Side-chain edits in a minibinder against a SnoaL-like polyketide cyclase

An aspartate on one helix of the target, a SnoaL-like polyketide cyclase from Mycobacteriaceae, met both the backbone and an arginine side chain of the starting 89-residue minibinder. All structures were computed, and every statement about binding came from a prediction of the interface rather than from measurement.

Target sequence: MMNKPSTPMLYEFELINEAKAQSDAELSELADKICELFTEDVVLEDTSTDDRVKGSQQLHAYVMGLFGPYSNVRIEPTEVIDSVENKVSTMLIEISGDHTGDLYGYPATGRRVKFPAVAIYRCNDDCTKVRHETLAYDTGYIIEQIKN

Starting binder sequence: MPLREALRRDPGLVERELRRGIAFLRRQRRRRGRPPPAGAVRKFYRALFALFRAVDLLEESPEGRDPRVRRSVARVRRVALEMDRVLRR

In silico complex, binder last:
Amino acid sequence: MMNKPSTPMLYEFELINEAKAQSDAELSELADKICELFTEDVVLEDTSTDDRVKGSQQLHAYVMGLFGPYSNVRIEPTEVIDSVENKVSTMLIEISGDHTGDLYGYPATGRRVKFPAVAIYRCNDDCTKVRHETLAYDTGYIIEQIKN
Amino acid sequence: MPLREALRRDPGLVERELRRGIAFLRRQRRRRGRPPPAGAVRKFYRALFALFRAVDLLEESPEGRDPRVRRSVARVRRVALEMDRVLRR
């Protein structure tokens, strides 16, 4: 048992935090690397926007869309709770990014947005990839940081 | 929900608009050394994701039991996949 359920997503956060990607092509390459950490049949449920990703192809489009409103994204785990037996990692994460594109209908403000999120990651058998993600955060808290 | 309703009412229009987007992206790629406007690809991906979501919702609905609806949805999904391939280049 060399991988914990948290292993793939902790690596994802390193990829994102260390990325210097700025162009669409560079961000697409980053998104490809991110998608490799998920199974081809991954399901991602964003409970805050009622979005659902079905499969790796949709995940790539979803991730690329997320790079539209934000630049210089950082993701810091603040708590990681692994269930090795169930192959599940539950995390509290702190997400931050510069508001440099349209977000919830608000044009870019240049302000740095920071917000907590809860994520539940369900892995494949050897915990090398995530097969299911549930994500929750408060969109109102984000909007309060940018609407003025 | 304009996109899901548009897909329900006029899948041919949705398909035509997707093909116009594909043609635009192909013209931008032919201009070697001149990338598309900054952020344009990301905007296409946001639209593409919304389209995949709309197609999935329609397919899963009671309307999705109608073979005509399923065929229309399948055509739109194929064009959306073509756009994805063009975007990845």

That aspartate was D24. The binder's third helix ran from there across the target helix bearing H60, A61, M64 and G65, and on to the strand spanning target D50 to K54. Its fourth helix added D84 and R88, which met target Q57, H60 and D32. A script chose the edits, and each candidate was compared with the baseline, the best design up to that point.

(1) Variant R46L showed a large predicted loss in affinity. Binder R46, in the third helix, had rested against target G65 and hydrogen-bonded to the backbone of target D102. Leucine is shorter and has no side-chain donor for that bond. The candidate could not be placed reliably on the target and was dropped.

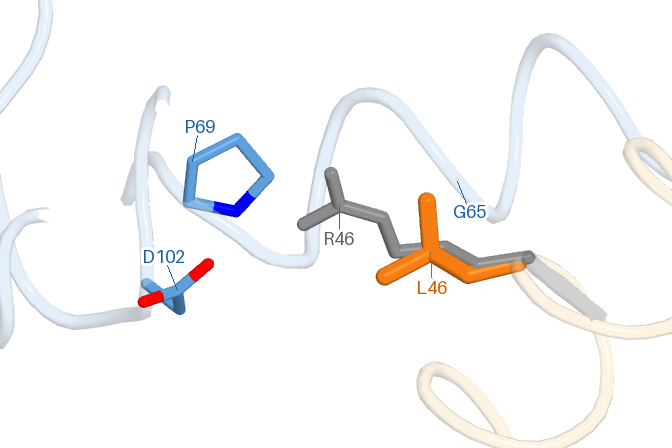
R46L near target G65, P69 and D102, with the old side chain in gray, the new one in orange and target residues in blue. Each close-up shows one of several predicted models, with close polar atoms joined by dashes; a bond that most other predictions lack is treated as absent in the text.

(2) For R46E, the prediction was likely worse binding. Glutamate only grazed target G65 and could not donate a hydrogen bond to the D102 backbone, while binder R42 stopped leaning on target F67. The lost bond and an acid brought near an aspartate were both plausible costs. R46 was kept.

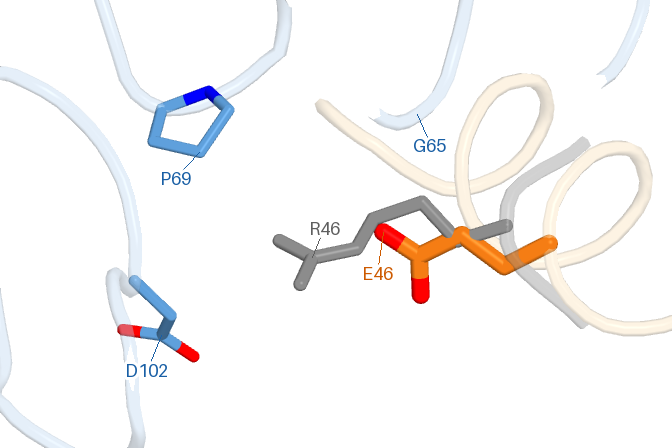
R46E beside target G65, P69 and D102.

(3) R88Q was flagged for a predicted drop in affinity. Near the end of the fourth helix, binder R88 had formed a salt bridge with target D32 and lain against H60. The shorter, neutral glutamine gave up the bridge and only brushed H60. A new contact between binder R53 and target R52 evidently did not compensate, and the baseline stood.

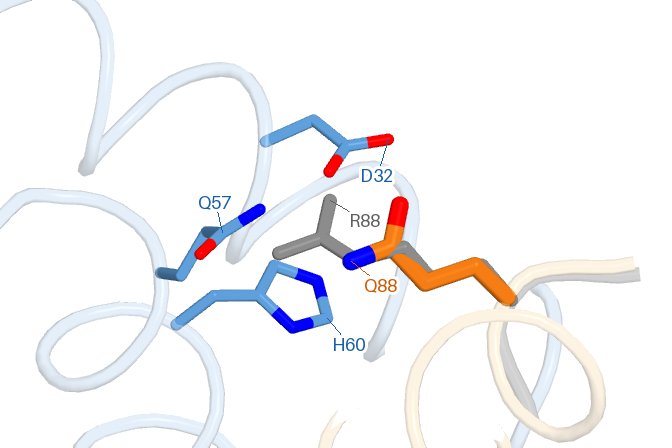
R88Q with target D32, Q57 and H60.

(4) As a variant of the baseline, R88K was predicted to be a weaker binder. Lysine kept the positive charge and the contact with target H60, and binder R53 again met target R52, but the bridge to D32 disappeared. Charge alone thus seemed insufficient without arginine's reach and flat guanidinium group. The edit was not retained.

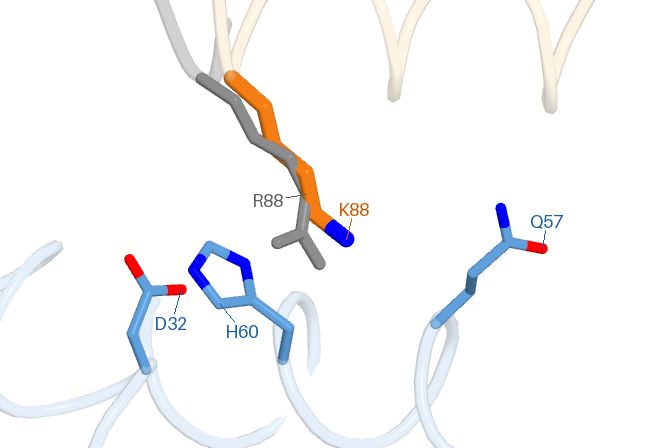
R88K alongside target D32, Q57 and H60.

(5) Variant R46N gave a steep loss in computed affinity. No dependable pose emerged, so its contacts could not be read. Asparagine can donate hydrogen bonds, but it was probably too short to extend past target G65 to the D102 backbone as arginine had. R46 stayed.

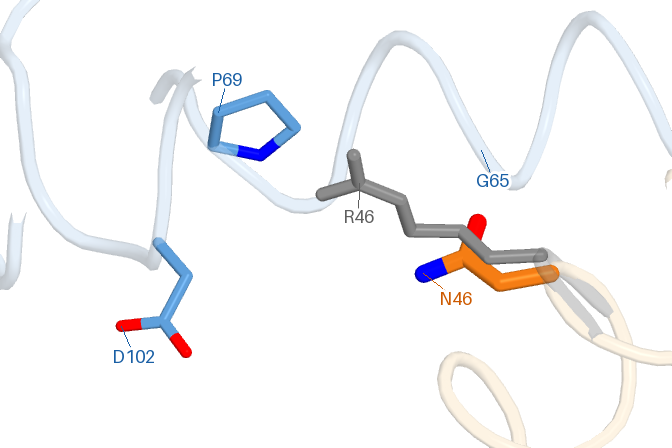
R46N with target G65, P69 and D102.

(6) The expectation for R88A was poorer binding. Alanine made no lasting contact with the target, forfeiting both the D32 salt bridge and the packing against H60. Binder R46 picked up target P69 and binder R53 picked up target D51, apparently without making up the difference. The baseline was unchanged.

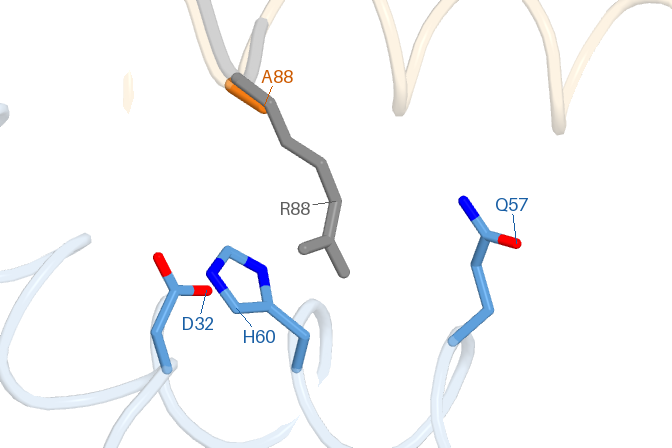
R88A near target D32, Q57 and H60.

(7) R42K was flagged for lower predicted affinity. Early in the third helix, binder R42 had contacted target D24, L27 and F67, forming a salt bridge with D24 and a hydrogen bond to the F67 backbone. Lysine lay only against target G68. Binder V41 also lost its backbone hydrogen bond to D24, and binder E60 its bridge to target R52. A guanidinium can serve several acceptors at once, which lysine's amine apparently could not do here. R42 was kept.

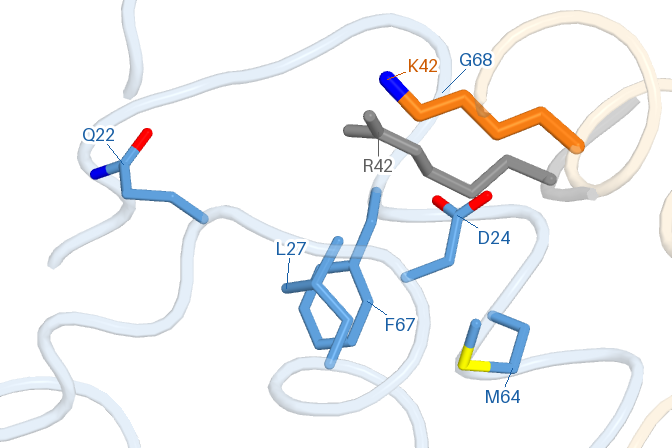
R42K among target Q22, D24, L27, M64, F67 and G68.

(8) Relative to the baseline, D84P was modelled as a much weaker binder. Binder D84 had hydrogen-bonded to target Q57 from within the fourth helix, and the variant yielded no trustworthy complex. Proline lacks both the carboxylate and the backbone NH that a helix needs, so it may also have distorted the segment carrying binder R88. It was discarded.

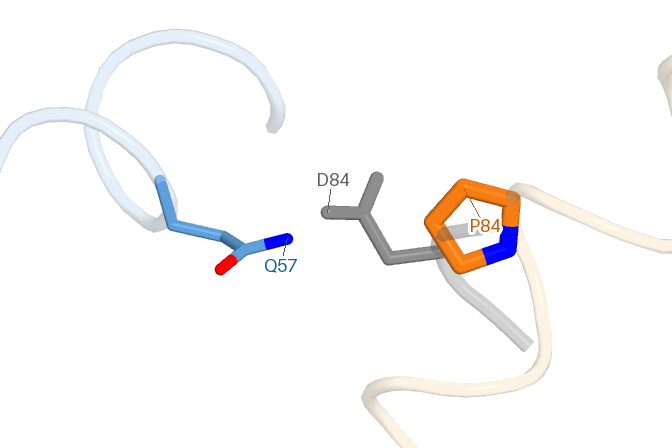
D84P laid onto the earlier design's pose, with target Q57.

(9) Variant G39Y brought a large loss in predicted affinity. Binder G39 sat in the loop leading into the third helix, in faint contact with target D24. With tyrosine, the placement of the binder became uncertain. That faint contact alone did not explain the result, but the ring may have crowded D24, or the loop may have needed glycine's backbone freedom. G39 stayed.

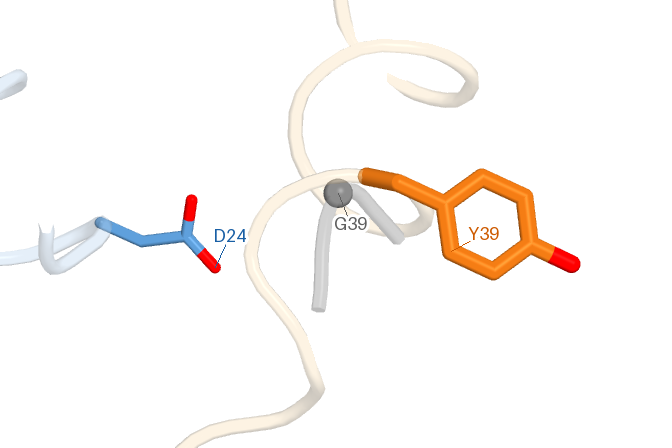
G39Y beside target D24.

(10) For F52Y, the prediction was likely better binding. Binder F52, in the third helix, had lain against target Q58, and tyrosine held that contact while also reaching A61. Elsewhere, binder R46 gained target P69 and binder R53 gained target R52, although binder E60 lost its bridge to R52. The hydroxyl formed no evident hydrogen bond with the target, so the benefit more plausibly came from a closer fit. This candidate became the baseline.

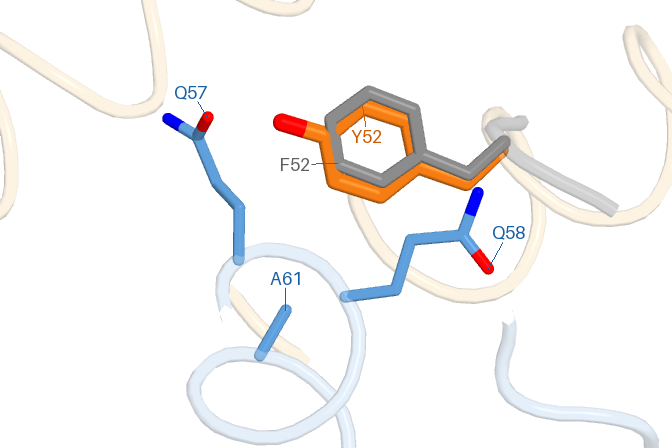
F52Y with target Q57, Q58 and A61.

(11) R88Y was flagged for a computed decline in affinity. In the new baseline, binder R88 simply lay against target H60. Tyrosine did so too, and also touched and hydrogen-bonded to target D32. However, binder D84 lost its hydrogen bond to target Q57, and binder R46 left target P69. Those changes, or the missing positive charge, may have outweighed the local gain. The edit was dropped.

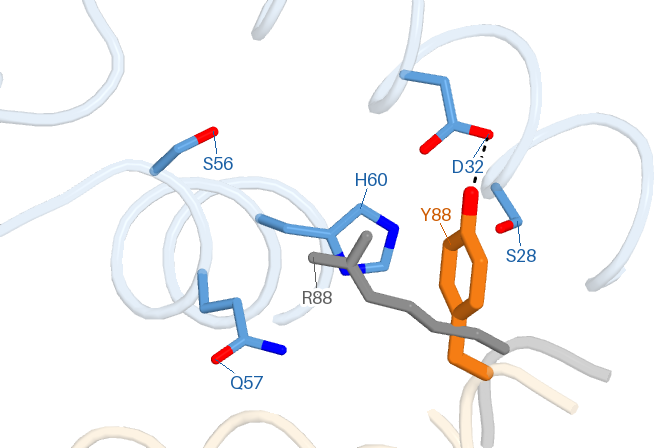
R88Y among target S28, D32, S56, Q57 and H60.

(12) As a variant of the baseline, Y45F was predicted to be a stronger binder. Both rings, projecting from the binder's third helix, covered target H60, A61 and M64. The differences lay elsewhere: the backbones of binder G39 and A40 gained hydrogen bonds to target D24, and binder R42 gained one to the backbone of target Q22, while binder D84 lost its bond to target Q57. Removing the hydroxyl may have let the helix settle with its first turn nearer D24, where free backbone NH groups suit a carboxylate. Y45F joined F52Y in the baseline.

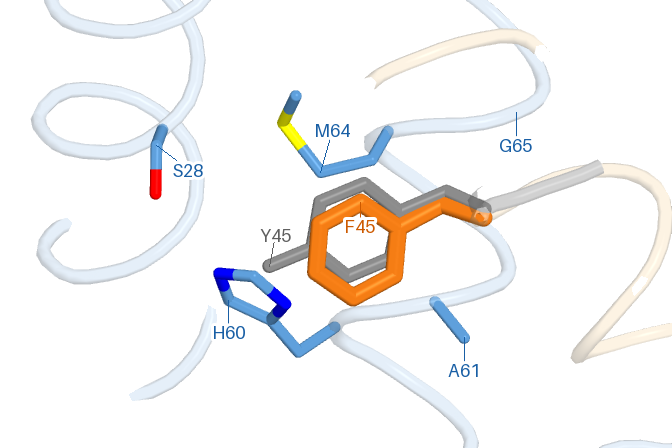
Y45F with target S28, H60, A61, M64 and G65.

(13) Variant V73L left predicted affinity about the same. Neither valine nor leucine at this position in the binder's fourth helix made sustained contact with the target, consistent with a conservative edit away from the interface. It was not carried forward.

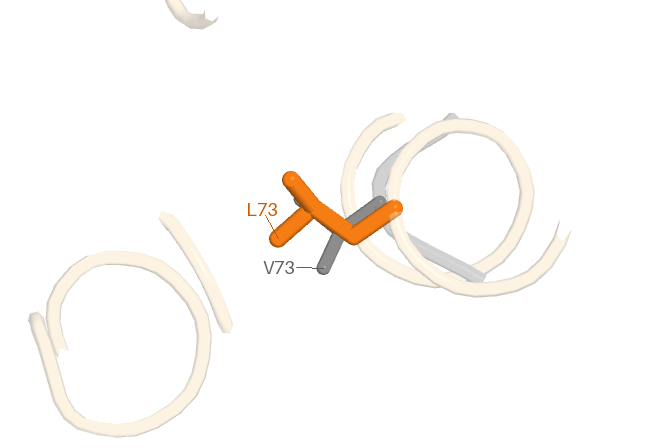
V73L, with no target residue close enough to be drawn.

(14) The expectation for A40V was little change in binding. At the start of the third helix, binder A40 had hydrogen-bonded to target D24 through its backbone, whereas valine only skimmed D24. Binder R42 also lost contact with target M64 and G68. The contacts did not explain why these losses cost so little. A40 was retained.

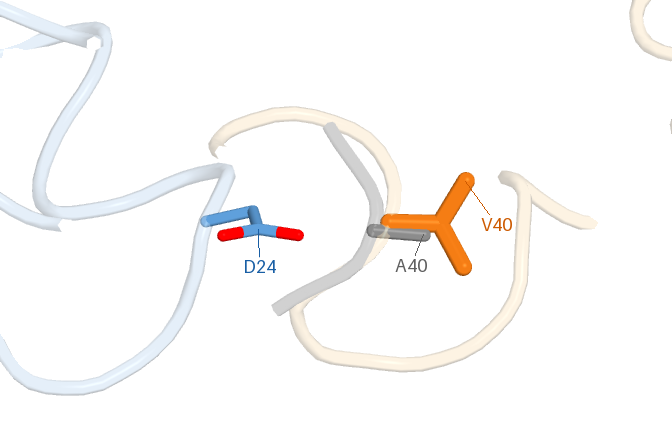
A40V next to target D24.

(15) G21A was flagged as roughly neutral for predicted affinity. The position lay in the binder's second helix and did not steadily engage the target before or after the edit. Alanine generally favors a helix more than glycine does, but no advantage appeared here, and the baseline stood.

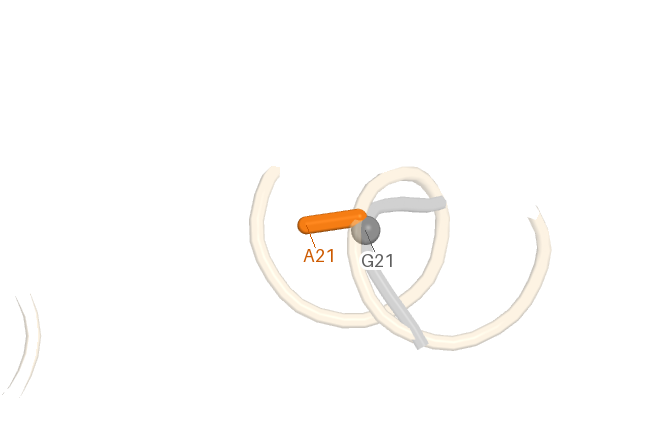
G21A, with no target residue near enough to be shown.

(16) Against the baseline, E60R was modelled as a far weaker binder. Binder E60, late in the third helix, had formed a salt bridge with target K54. Arginine reversed the charge facing a strand that also carried target R52, and no convincing pose was obtained. Repulsion in place of attraction was the likely cause. E60 was kept.

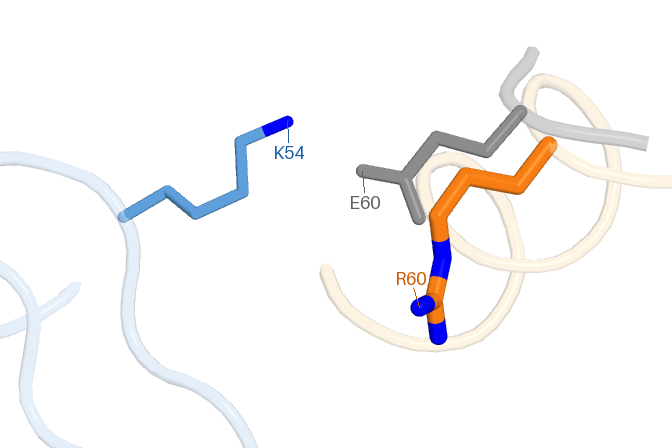
E60R facing target K54.

(17) Variant A38P produced no appreciable change in computed affinity. Alanine and proline alike made only glancing contact with target D24 from the loop before the binder's third helix. The loop seemed able to accommodate proline's restricted backbone here, but the edit was not adopted.

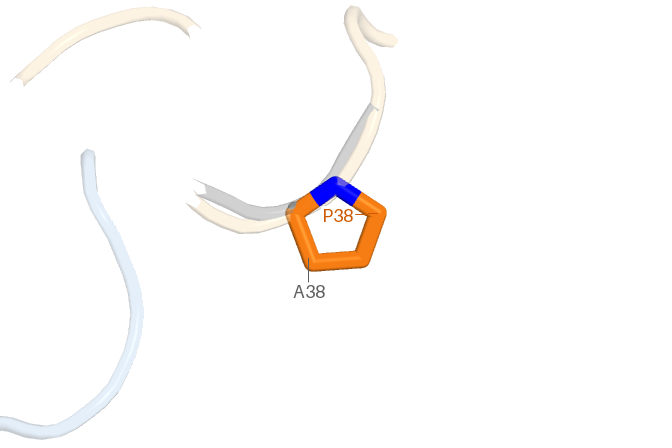
A38P, with no target residue within drawing range.

(18) For R88E, the prediction was much worse binding. In this baseline, binder R88 both lay against target H60 and hydrogen-bonded to it. Glutamate left the complex without a reliable pose. It lacked arginine's donors and would have brought negative charge near target D32, which may explain why it fared worse than the neutral replacements. R88 stayed.

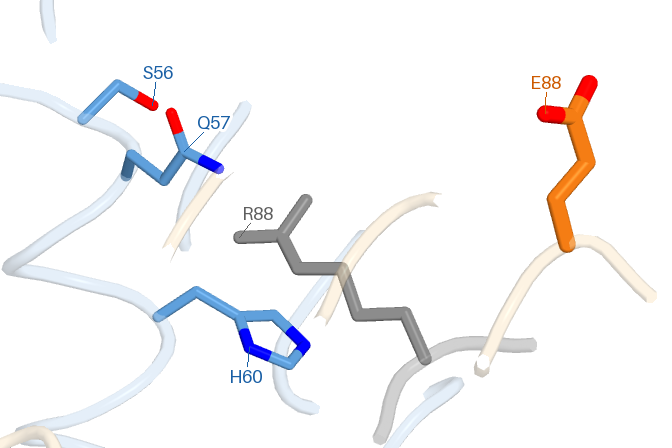
R88E laid onto the earlier design's pose, with target S56, Q57 and H60.

(19) R46Y was flagged for a large predicted fall in affinity. Tyrosine kept the contact with target G65 but lost P69 and the hydrogen bond to the D102 backbone. Binder R42 gained packing against target D24, yet binder A40 and R42 lost their hydrogen bonds to target D24 and Q22, respectively, and binder R53 sat near the like-charged target R52. Every replacement of R46 had fared worse, suggesting a need for a long, flexible donor, although the contacts did not explain why glutamate suffered least. The edit was discarded.

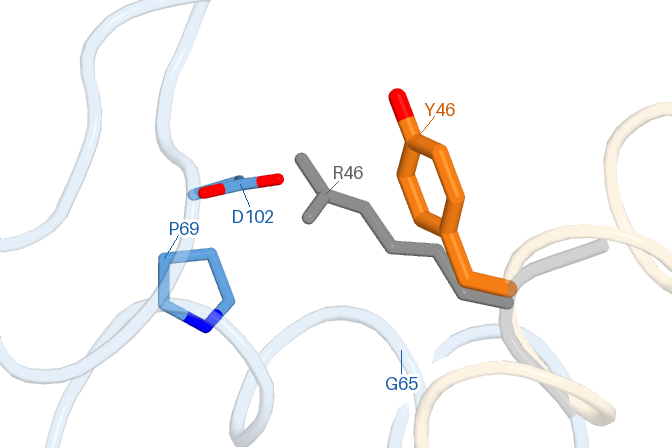
R46Y near target G65, P69 and D102.

The best design overall was candidate 12, carrying F52Y and Y45F. It had a confidently modelled interface and was predicted to bind far better than the start.

Final binder sequence: MPLREALRRDPGLVERELRRGIAFLRRQRRRRGRPPPAGAVRKFFRALFALYRAVDLLEESPEGRDPRVRRSVARVRRVALEMDRVLRR

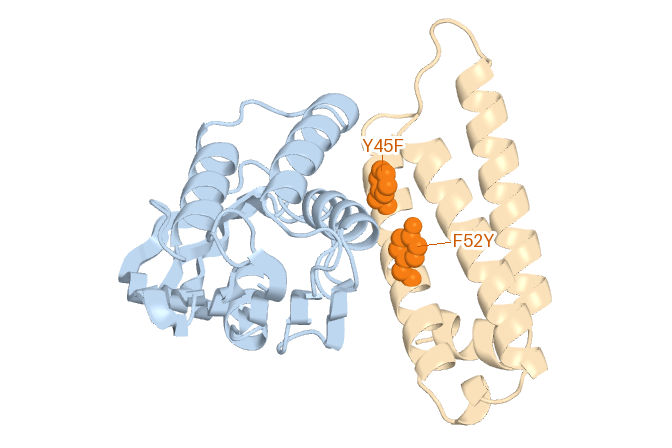
The whole final complex, with the target in pale blue, the binder in pale orange and the side chains that differ from the start as orange spheres.

The predictions favored a binder that laid aromatic side chains along the middle of the site: phenylalanine at 45 over target H60, A61 and M64, and tyrosine at 52 against target Q58 and A61. Between them, binder F49 covered target D51, R52, V53, A61 and Y62, though it was never varied. At one end, target D24 accepted hydrogen bonds from the backbone of binder G39, A40 and V41 and paired with binder R42. At the other, an acid at binder position 60 suited target K54, supported by the untested contacts of binder R53 with target D50 and binder D56 with target Q58.

Arginine was preferred to every alternative tried at binder positions 42, 46 and 88, where it reached target D24, the D102 backbone and H60, respectively. Even lysine fell short at 42 and 88. The predictions argued most strongly against leucine, asparagine or tyrosine at binder position 46, charge reversal at 60 or 88, tyrosine in place of G39, and proline at helical position 84. The modest edits at binder positions 21, 38, 40 and 73 were tolerated without a predicted gain.